# Computed sequence changes in a nanobody against ClpS

The target is the ATP-dependent Clp protease adaptor ClpS from a Bacteroidota bacterium.

Target sequence: MNADYINNPKMDEASSKRGGLNKFLILHNDDFHTFDYVVDALVEVCNHDSAQAEQCAYIAHYKGKCDIKKGRFDKLNVMKQELLEKELIVTIE

Starting nanobody, the first reference, numbered sequentially: QVQLQESGGGLVQPGGSLRLSCAASGRTSSIFSMSWFRQAPGKEREFVATALWKSGSTFYADSVQGRFTVSRDNAKNTVYLQMNSLKPEDTAVYYCAIDTSGRFSPPYDYWGQGTQVTVSS

Backbone model:
């Protein structure tokens, strides 16, 4: 009995790895919110500390957008929906 | 209602250093941040560096990161830009701007007159 041969049904593991391809949650600049509102949203939703959230917010202000989190789509999508409920402009790329 | 006065510009050789100052006067009770921008001839005005007033956090354009240091003196309502390892590409008029709004996209309604920095052999 070759339970050791489970390596080949790596279709599931390979599918999990491919299905887990890292994506980026992107915050975009907007004209509606205060800087502090954006910082607080990043701390609350993305678990950034205050310094990281300030850096992300300022980059989004200054370059138009900022990568704020890297991860699997399903996890990023939860964060995306929470940020959209706060009326921030976010995408997954 | 806010006046900004830059100083410290000049001519310097590549590799040299300059320190710019910008003092705010008038109604300065609610400074959120003070920022440095620059504009080279024929180019758009571009961000250089910012200091947030309460936290002291600083932010820099990629092109100046590691060479320039922004700092502030809250008691004097003054922001400084220490520019080291200057390059000919840093040649520009440097402007100070103040944000009193705290908005994510601040309007920057208050600007200084600018001070010329020239880096040339």
């Amino acid at each position: 009995m070759n339970a050791d041969y489970i390596n080949n049904p790596k279709m599931d593991e390979a599918s999990s790895k491919r299905g887990g391809l890292n994506k980026f949650l992107i915050l975009h600049n907007d004209d509606f919110h205060t800087f502090d509102y954006v910082v607080d949203a990043l701390v609350e939703v993305c678990n950034h500390d205050s310094a990281q959230a300030e850096q992300c917010a300022y980059i989004a202000h200054y370059k138009g957008k900022c990568d704020i989190k890297k991860g699997r789509f399903d996890k990023l999508n939860v964060m995306k929906q929470e940020l959209l409920e706060k009326e921030l402009i976010v995408t997954i790329e | 209602q806010v006046q900004l006065q830059e100083s410290g510009g000049g001519l310097v050789q590549p590799g040299g250093s300059l320190r710019l100052s910008c003092a705010a006067s008038g109604r300065t009770s609610s400074i959120f941040s003070m920022s440095w921008f620059r504009q080279a001839p024929g180019k758009e005005r571009e961000f250089v560096a910012t200091a947030l007033w309460k936290s002291g956090s600083t932010f820099y354009a990629d092109s100046v990161q590691g060479r320039f240091t922004v700092s502030r003196d809250n008691a004097k309502n003054t922001v400084y830009l220490q520019m080291n390892s200057l390059k000919p590409e840093d040649t520009a008029v440097y402007y100070c701007a103040i944000d009193t709004s705290g908005r994510f996209s601040p309007p920057y309604d208050y600007w200084g007159q600018g001070t010329q920095v020239t880096v040339s052999s």

The structures and the binding effects reported here are plausible, but all are computed predictions and none has been measured.

1. The first design carried Phe32→Leu in CDR1, Ser35→Tyr at the end of CDR1, and Phe104→Glu and Tyr108→Ala in CDR3. Its predicted binding was far weaker, and the reference was kept. In the reference, Phe32 lay against target Phe35, Ser35 made slight contact with target Tyr58, and Tyr108 hydrogen-bonded to that same tyrosine. Phe104 filled a largely nonpolar site formed by target Leu27, Phe35, Val38, Ala57 and Ala60. The model gave no dependable arrangement for the variant. A charged glutamate probably suits that site poorly, but the four changes were not separated.

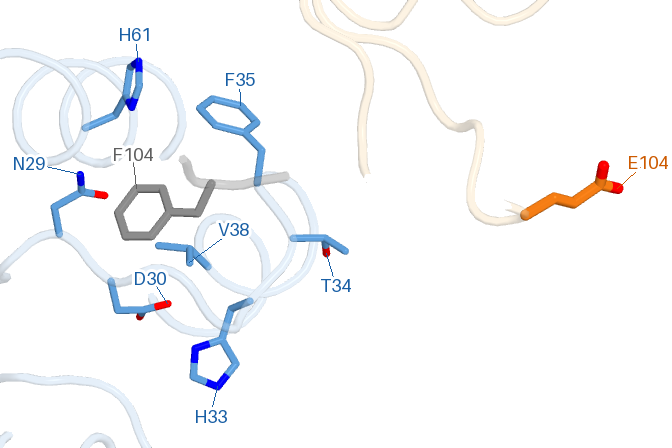
Close-up of Phe104→Glu laid onto the earlier design's pose, with the old side chain gray, the new one orange and target residues including Phe35, Val38 and His61 blue. Here and below, any dashes link polar atoms that lie close in one sampled model; some don't hold up in repeat predictions, and the text doesn't count them.

2. The next design paired Gly102→Tyr with Phe104→Asn, both in CDR3. Predicted binding was about the same, so the reference stayed in place. Gly102 had made a backbone-to-backbone hydrogen bond with target Phe35. Tyr102 instead lay against target Thr34, Phe35, Ala57 and His61, and its side chain hydrogen-bonded to the backbone of Ala57. Asn104 kept only slight contact with target Asp31 and His61. The binder shifted, losing the salt bridge from Asp62 to target Lys63 and gaining one from Lys54 to target Asp36. The large aromatic tyrosine may have made up for the contact lost at 104.

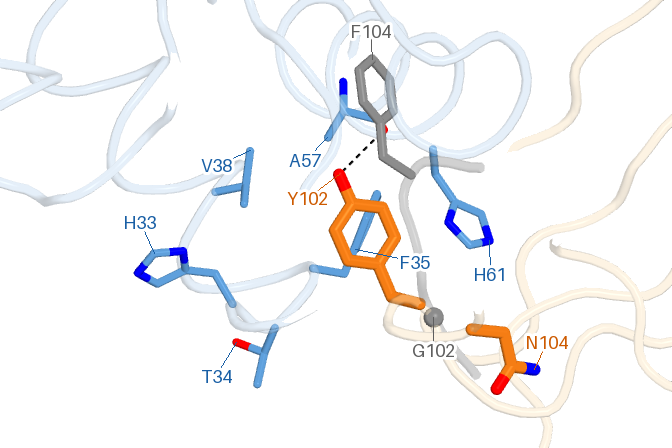
Close-up of Phe104→Asn and Gly102→Tyr, with the old binder laid onto the new pose and target Phe35, Ala57 and His61 among the residues drawn.

3. Phe59→Thr, a single change in CDR2, came out far behind in the prediction and was not adopted. Phe59 had rested on target Glu54, Gln55 and Tyr58, and no trustworthy pose was found for threonine. The likely reason is size: threonine is too small to replace the broad aromatic surface.

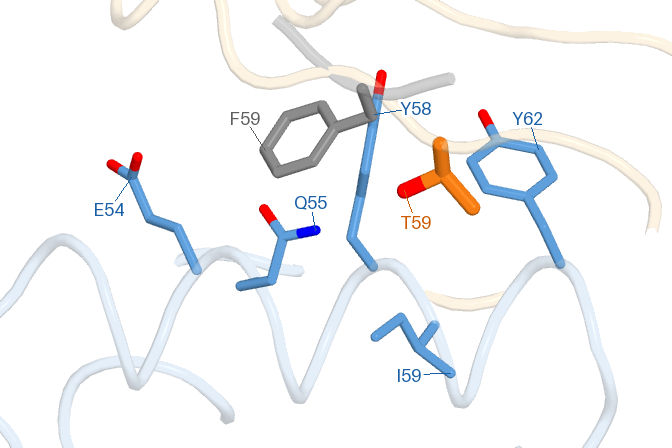
Close-up of Phe59→Thr, with target Glu54, Gln55 and Tyr58 among the residues drawn.

4. The fourth design combined Phe59→His with Phe104→Asn. Predicted binding was again much weaker, and neither change was kept. Both phenylalanines had made broad contacts, Phe59 with target Glu54, Gln55 and Tyr58, and Phe104 with the nonpolar site around Val38 and Ala57. The variant's own contacts could not be modelled reliably. Both replacements are smaller and more polar, which may have cost nonpolar contact, though the pair leaves their shares unresolved.

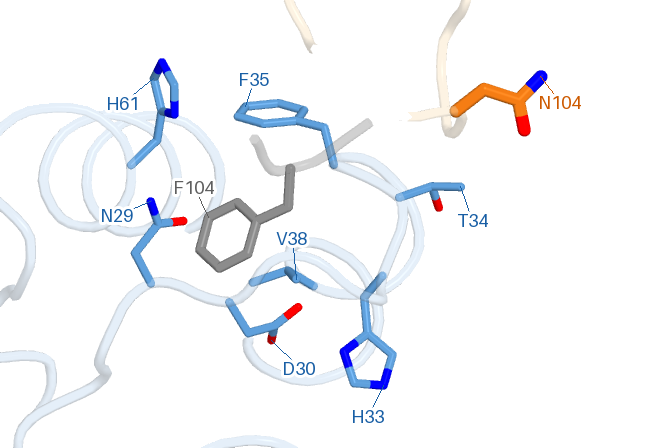
Close-up of Phe104→Asn laid onto the earlier design's pose, with target Phe35, Val38 and His61 among the residues drawn.

5. Four changes followed together: Phe59→Lys in CDR2, and Gly102→Leu, Phe104→Thr and Ser105→Asn in CDR3. The design fell far behind in the prediction, and the reference did not change. Besides the contacts of the two phenylalanines and the backbone bond of Gly102, the reference had Ser105 hydrogen-bonded to target Asn29 and Asp31. None of the replacements could be placed with confidence. Loss of both aromatic side chains is a probable contributor, but the design does not isolate it.

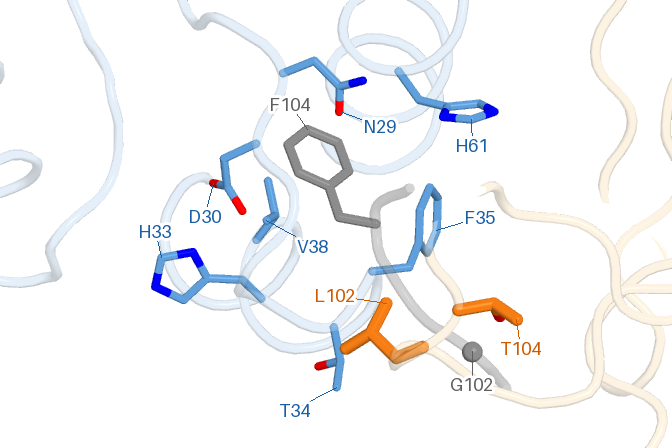
Close-up of Phe104→Thr and Gly102→Leu laid onto the earlier design's pose, with target Thr34, Phe35 and Val38 among the residues drawn.

6. Ser55→Thr in CDR2 and Ser105→Pro in CDR3 were tried as a pair. Predicted binding was weaker, plainly though not drastically, and both were dropped. Ser55 had only brushed target Glu54, whereas Ser105 had hydrogen-bonded to target Asn29 and Asp31. Proline's side chain cannot form such bonds, which may explain some of the loss. The new pose was too uncertain to confirm this.

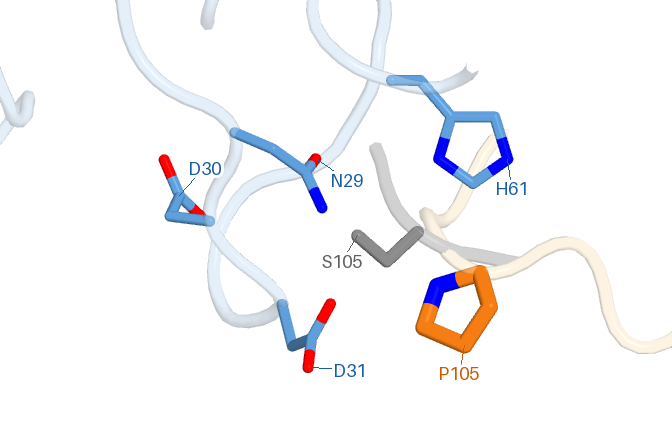
Close-up of Ser105→Pro, with target Asn29, Asp30, Asp31 and His61 drawn.

7. Lys54→Arg, a single change in CDR2, left predicted binding essentially unchanged, and the reference was retained. Lys54 had no lasting contact with the target, and Arg54 only grazed target Asp36. Both side chains are positively charged, so a small effect is unsurprising.

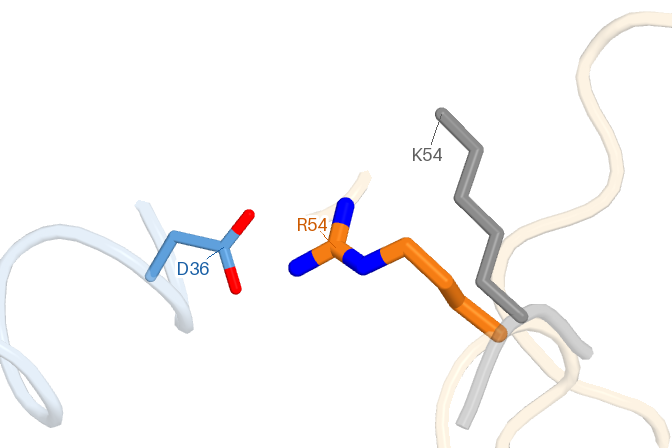
Close-up of Lys54→Arg, with target Asp36 drawn.

8. This design carried Thr50→Ser, Lys54→Arg and Ser55→Arg in CDR2, with Pro107→Arg in CDR3. Predicted binding was stronger, and all four changes were carried forward into a new reference. Arg55 formed salt bridges with target Asp36 and Glu54, where serine had made only slight contact. Ser50 still touched target Tyr58 but lost the hydrogen bond that threonine had made. Neither Arg54 nor Arg107 held a steady contact. Arginine's positive charge beside two acidic residues offers a reasonable explanation, although the gain belongs to the set of four.

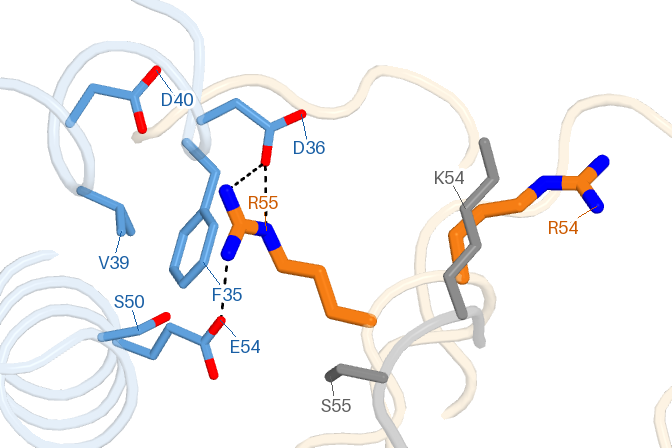
Close-up of Ser55→Arg and Lys54→Arg, with target Asp36, Val39 and Glu54 among the residues drawn.

9. Arg55→Lys was next combined with Gly102→Val. The result was far weaker predicted binding, and the reference kept Arg55 and Gly102. Those residues had supplied the salt bridges to target Asp36 and Glu54 and the backbone bond to target Phe35. No firm pose emerged for the variant. Lysine keeps the positive charge, so loss of charge cannot be the reason, and the pair does not show which change did the harm.

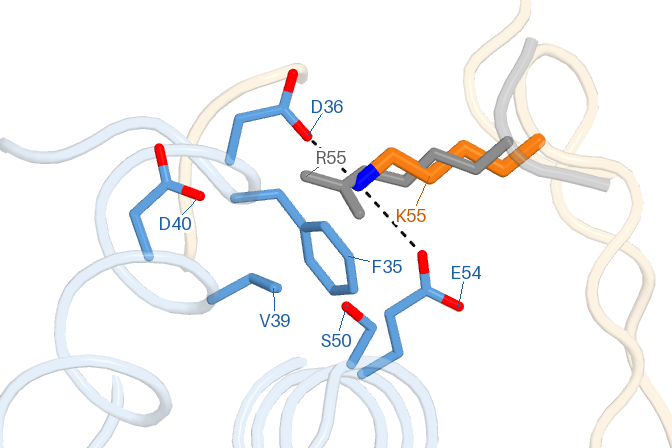
Close-up of Arg55→Lys, with target Asp36, Val39 and Glu54 among the residues drawn.

10. Phe32→Ile, Leu52→Phe, Arg55→Val and Phe104→Met were then made together. The design came out far behind in the prediction, and none was kept. In the reference, Phe32 and Leu52 both lay against target Phe35, Arg55 held its two acidic partners, and Phe104 occupied the nonpolar site. Their replacements had no dependable modelled contacts. Valine cannot form Arg55's salt bridges, one plausible cost among four changes.

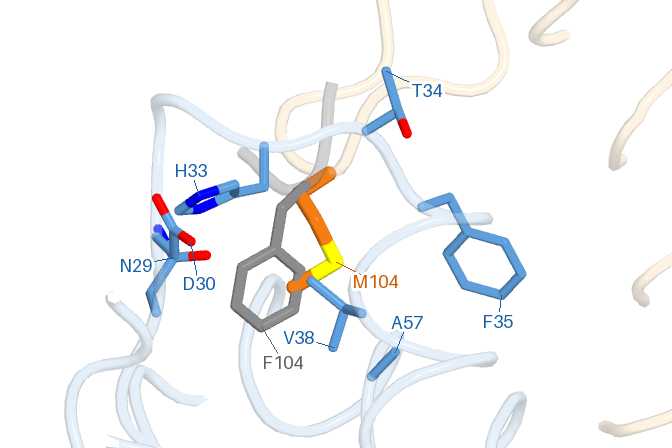
Close-up of Phe104→Met, with target Phe35, Val38 and Ala57 among the residues drawn.

11. Gly102→Pro, made alone in CDR3, gave much weaker predicted binding and was set aside. Gly102 contributed a backbone-to-backbone hydrogen bond with target Phe35, and the model found no secure pose with proline. Proline's rigid ring probably prevents the backbone from adopting what the loop needs here.

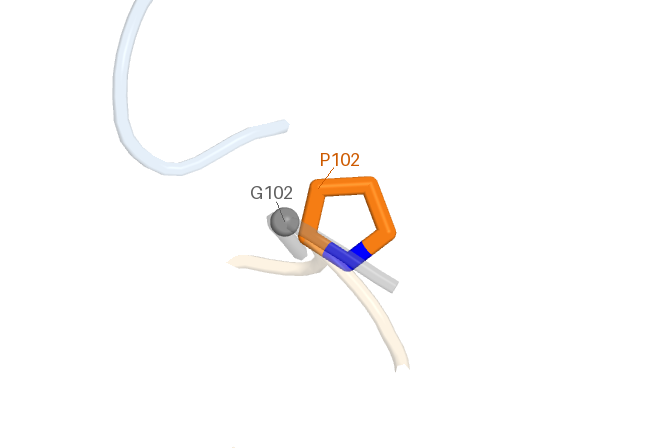
Close-up of Gly102→Pro, with no target residue near enough to be drawn.

12. Ser57→His in CDR2 was predicted to bind less well, by a plain margin, and the reference stood. His57 kept the hydrogen bond to target Glu54 and added contact with target Tyr58. Around it, however, Phe47 lost Tyr58, Thr58 lost its backbone bond to target Gln55, and Phe59 moved off Glu54, while Ser50 and Phe59 gained contact with target Tyr62. The bulkier histidine may have disturbed its neighbors more than its own contact repaid.

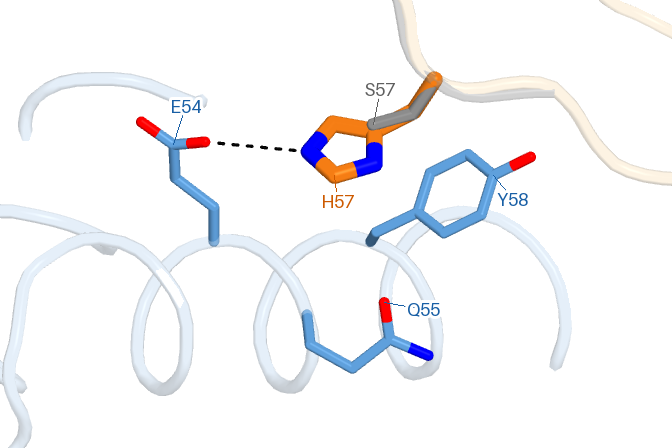
Close-up of Ser57→His, with the old binder laid onto the new pose and target Glu54, Gln55 and Tyr58 drawn.

13. Arg54→Leu in CDR2 was paired with Pro106→Ala in CDR3. This design moved ahead in the prediction, and both changes entered the reference. Position 54 had no steady contact before or after. Pro106 had rested on target His61; Ala106 did the same and added backbone hydrogen bonds to it, while Ser105 gained contact with target Asn29. Removing proline's ring may have freed the backbone to form those bonds, but the separate effect of Leu54 is unknown.

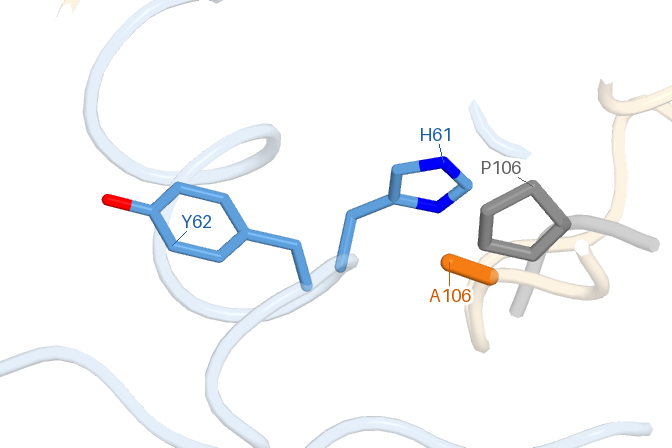
Close-up of Pro106→Ala, with target His61 and Tyr62 drawn.

14. Phe32→Thr, a single CDR1 change, caused a large predicted loss, and Phe32 was retained. Its aromatic ring had lain against target Phe35, and threonine yielded no reliable pose. A small, more polar side chain probably cannot replace that contact between aromatic rings.

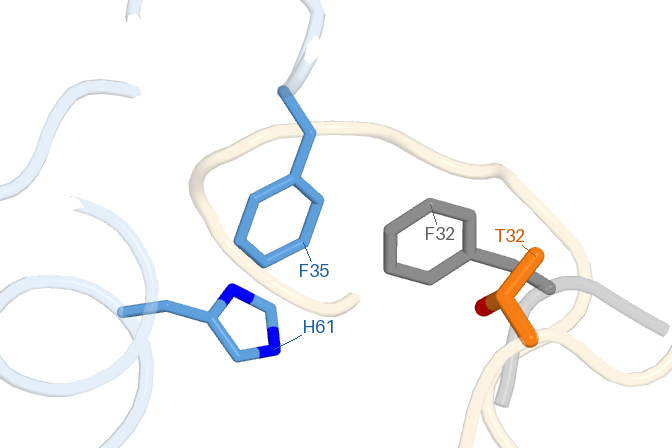
Close-up of Phe32→Thr, with target Phe35 and His61 drawn.

15. Thr100→Leu, alone in CDR3, improved predicted binding, and Leu100 joined the reference. Neither threonine nor leucine made a steady contact with the target, so the contacts do not explain the gain.

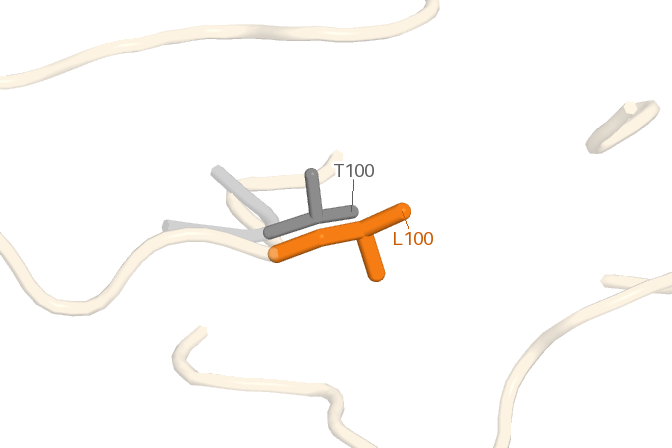
Close-up of Thr100→Leu, with no target residue near enough to be drawn.

16. Phe32→Val was combined with three CDR3 changes: Gly102→Tyr, Phe104→Leu and Ala106→Gly. Predicted binding was far weaker, and the reference was unaltered. The design replaced the phenylalanines facing target Phe35 and the nonpolar site, as well as Gly102 and Ala106, both of which made backbone bonds to the target. Its pose was unreliable. Valine and leucine are nonpolar but lack an aromatic ring, so nonpolar character alone may not be enough; the changes remain unseparated.

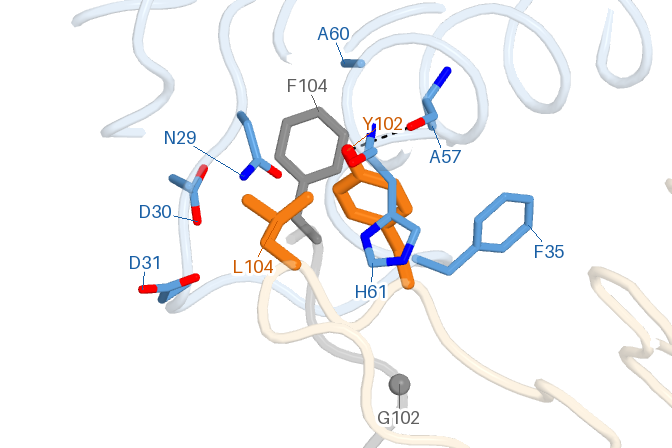
Close-up of Phe104→Leu and Gly102→Tyr, with target Phe35, Ala57 and His61 among the residues drawn.

17. Asp99→Leu and Phe104→His, both in CDR3, also produced a large predicted loss and were rejected. Asp99 had touched target His61 only lightly, while Phe104 had broad contact with target Leu27, Val38, Ala57 and Ala60. No convincing pose was obtained. Histidine is aromatic but more polar than phenylalanine, which may suit this site less well, though Leu99 could also have contributed.

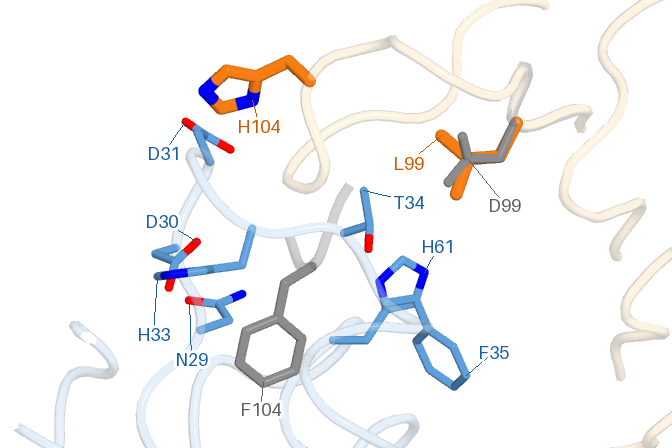
Close-up of Phe104→His and Asp99→Leu laid onto the earlier design's pose, with target Asp31, Phe35 and His61 among the residues drawn.

18. Ser35→Arg, Arg55→Ile, Gly102→Ile and Arg103→Leu were tested together. The design ranked far behind in predicted binding, and the reference remained. Arg55 had bridged target Asp36 and Glu54, and the side chain of Arg103 had hydrogen-bonded to the backbone of target Phe32. The new contacts could not be resolved. Isoleucine and leucine can make neither kind of polar contact, a likely but unisolated part of the loss.

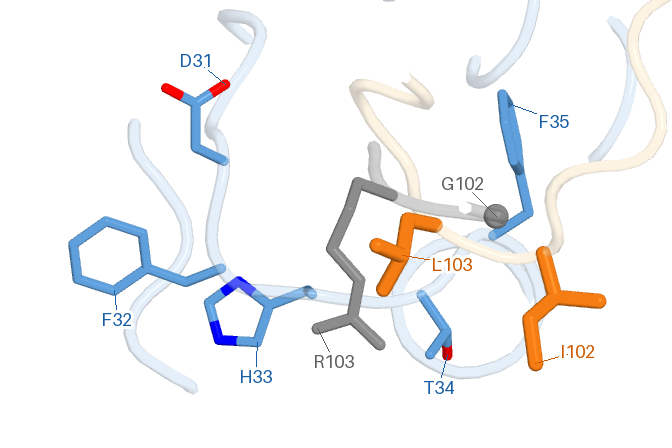
Close-up of Arg103→Leu and Gly102→Ile, with target Asp31, Phe32 and Phe35 among the residues drawn.

19. Leu52→Met, a single CDR2 change, was predicted to bind far less well and was not carried forward. Met52 still lay against target Phe35 and Tyr58, as leucine had. The only listed loss was contact between Phe59 and target Glu54, which seems too little to explain so large an effect.

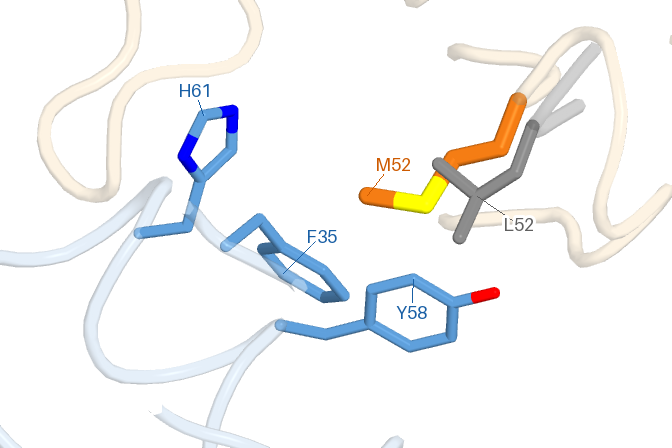
Close-up of Leu52→Met, with target Phe35, Tyr58 and His61 drawn.

The best design overall was therefore the reference set by Thr100→Leu. It carried Thr50→Ser, Lys54→Leu, Ser55→Arg, Thr100→Leu, Pro106→Ala and Pro107→Arg, and its predicted binding was far stronger than that of the starting nanobody.

Final sequence: QVQLQESGGGLVQPGGSLRLSCAASGRTSSIFSMSWFRQAPGKEREFVASALWLRGSTFYADSVQGRFTVSRDNAKNTVYLQMNSLKPEDTAVYYCAIDLSGRFSARYDYWGQGTQVTVSS

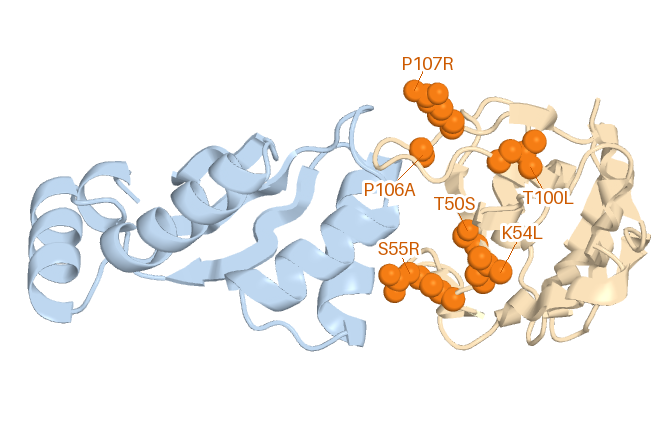
The whole final complex, with the target pale blue, the binder pale orange and the side chains that differ from the start shown as orange spheres.

The predictions favor a binder that presents aromatic side chains to this target. Phe32, against target Phe35, and Phe59, against Glu54, Gln55 and Tyr58, each proved costly to replace with threonine alone. Phe104 fills the nonpolar site around Leu27, Val38, Ala57 and Ala60. Most designs that changed it fell far behind, but always alongside other changes, and asparagine was tolerated once, with Tyr102. Leu52 is best left alone, for reasons the contacts do not show. At position 55, arginine suits acidic Asp36 and Glu54, though its benefit was never isolated. Gly102 should not become proline, while tyrosine there has mixed results. Near His61, alanine at 106 looks preferable to proline, with the same doubt about shared credit. Small polar residues appear to suit positions 57 and 105. Leu100 is favored without a visible cause.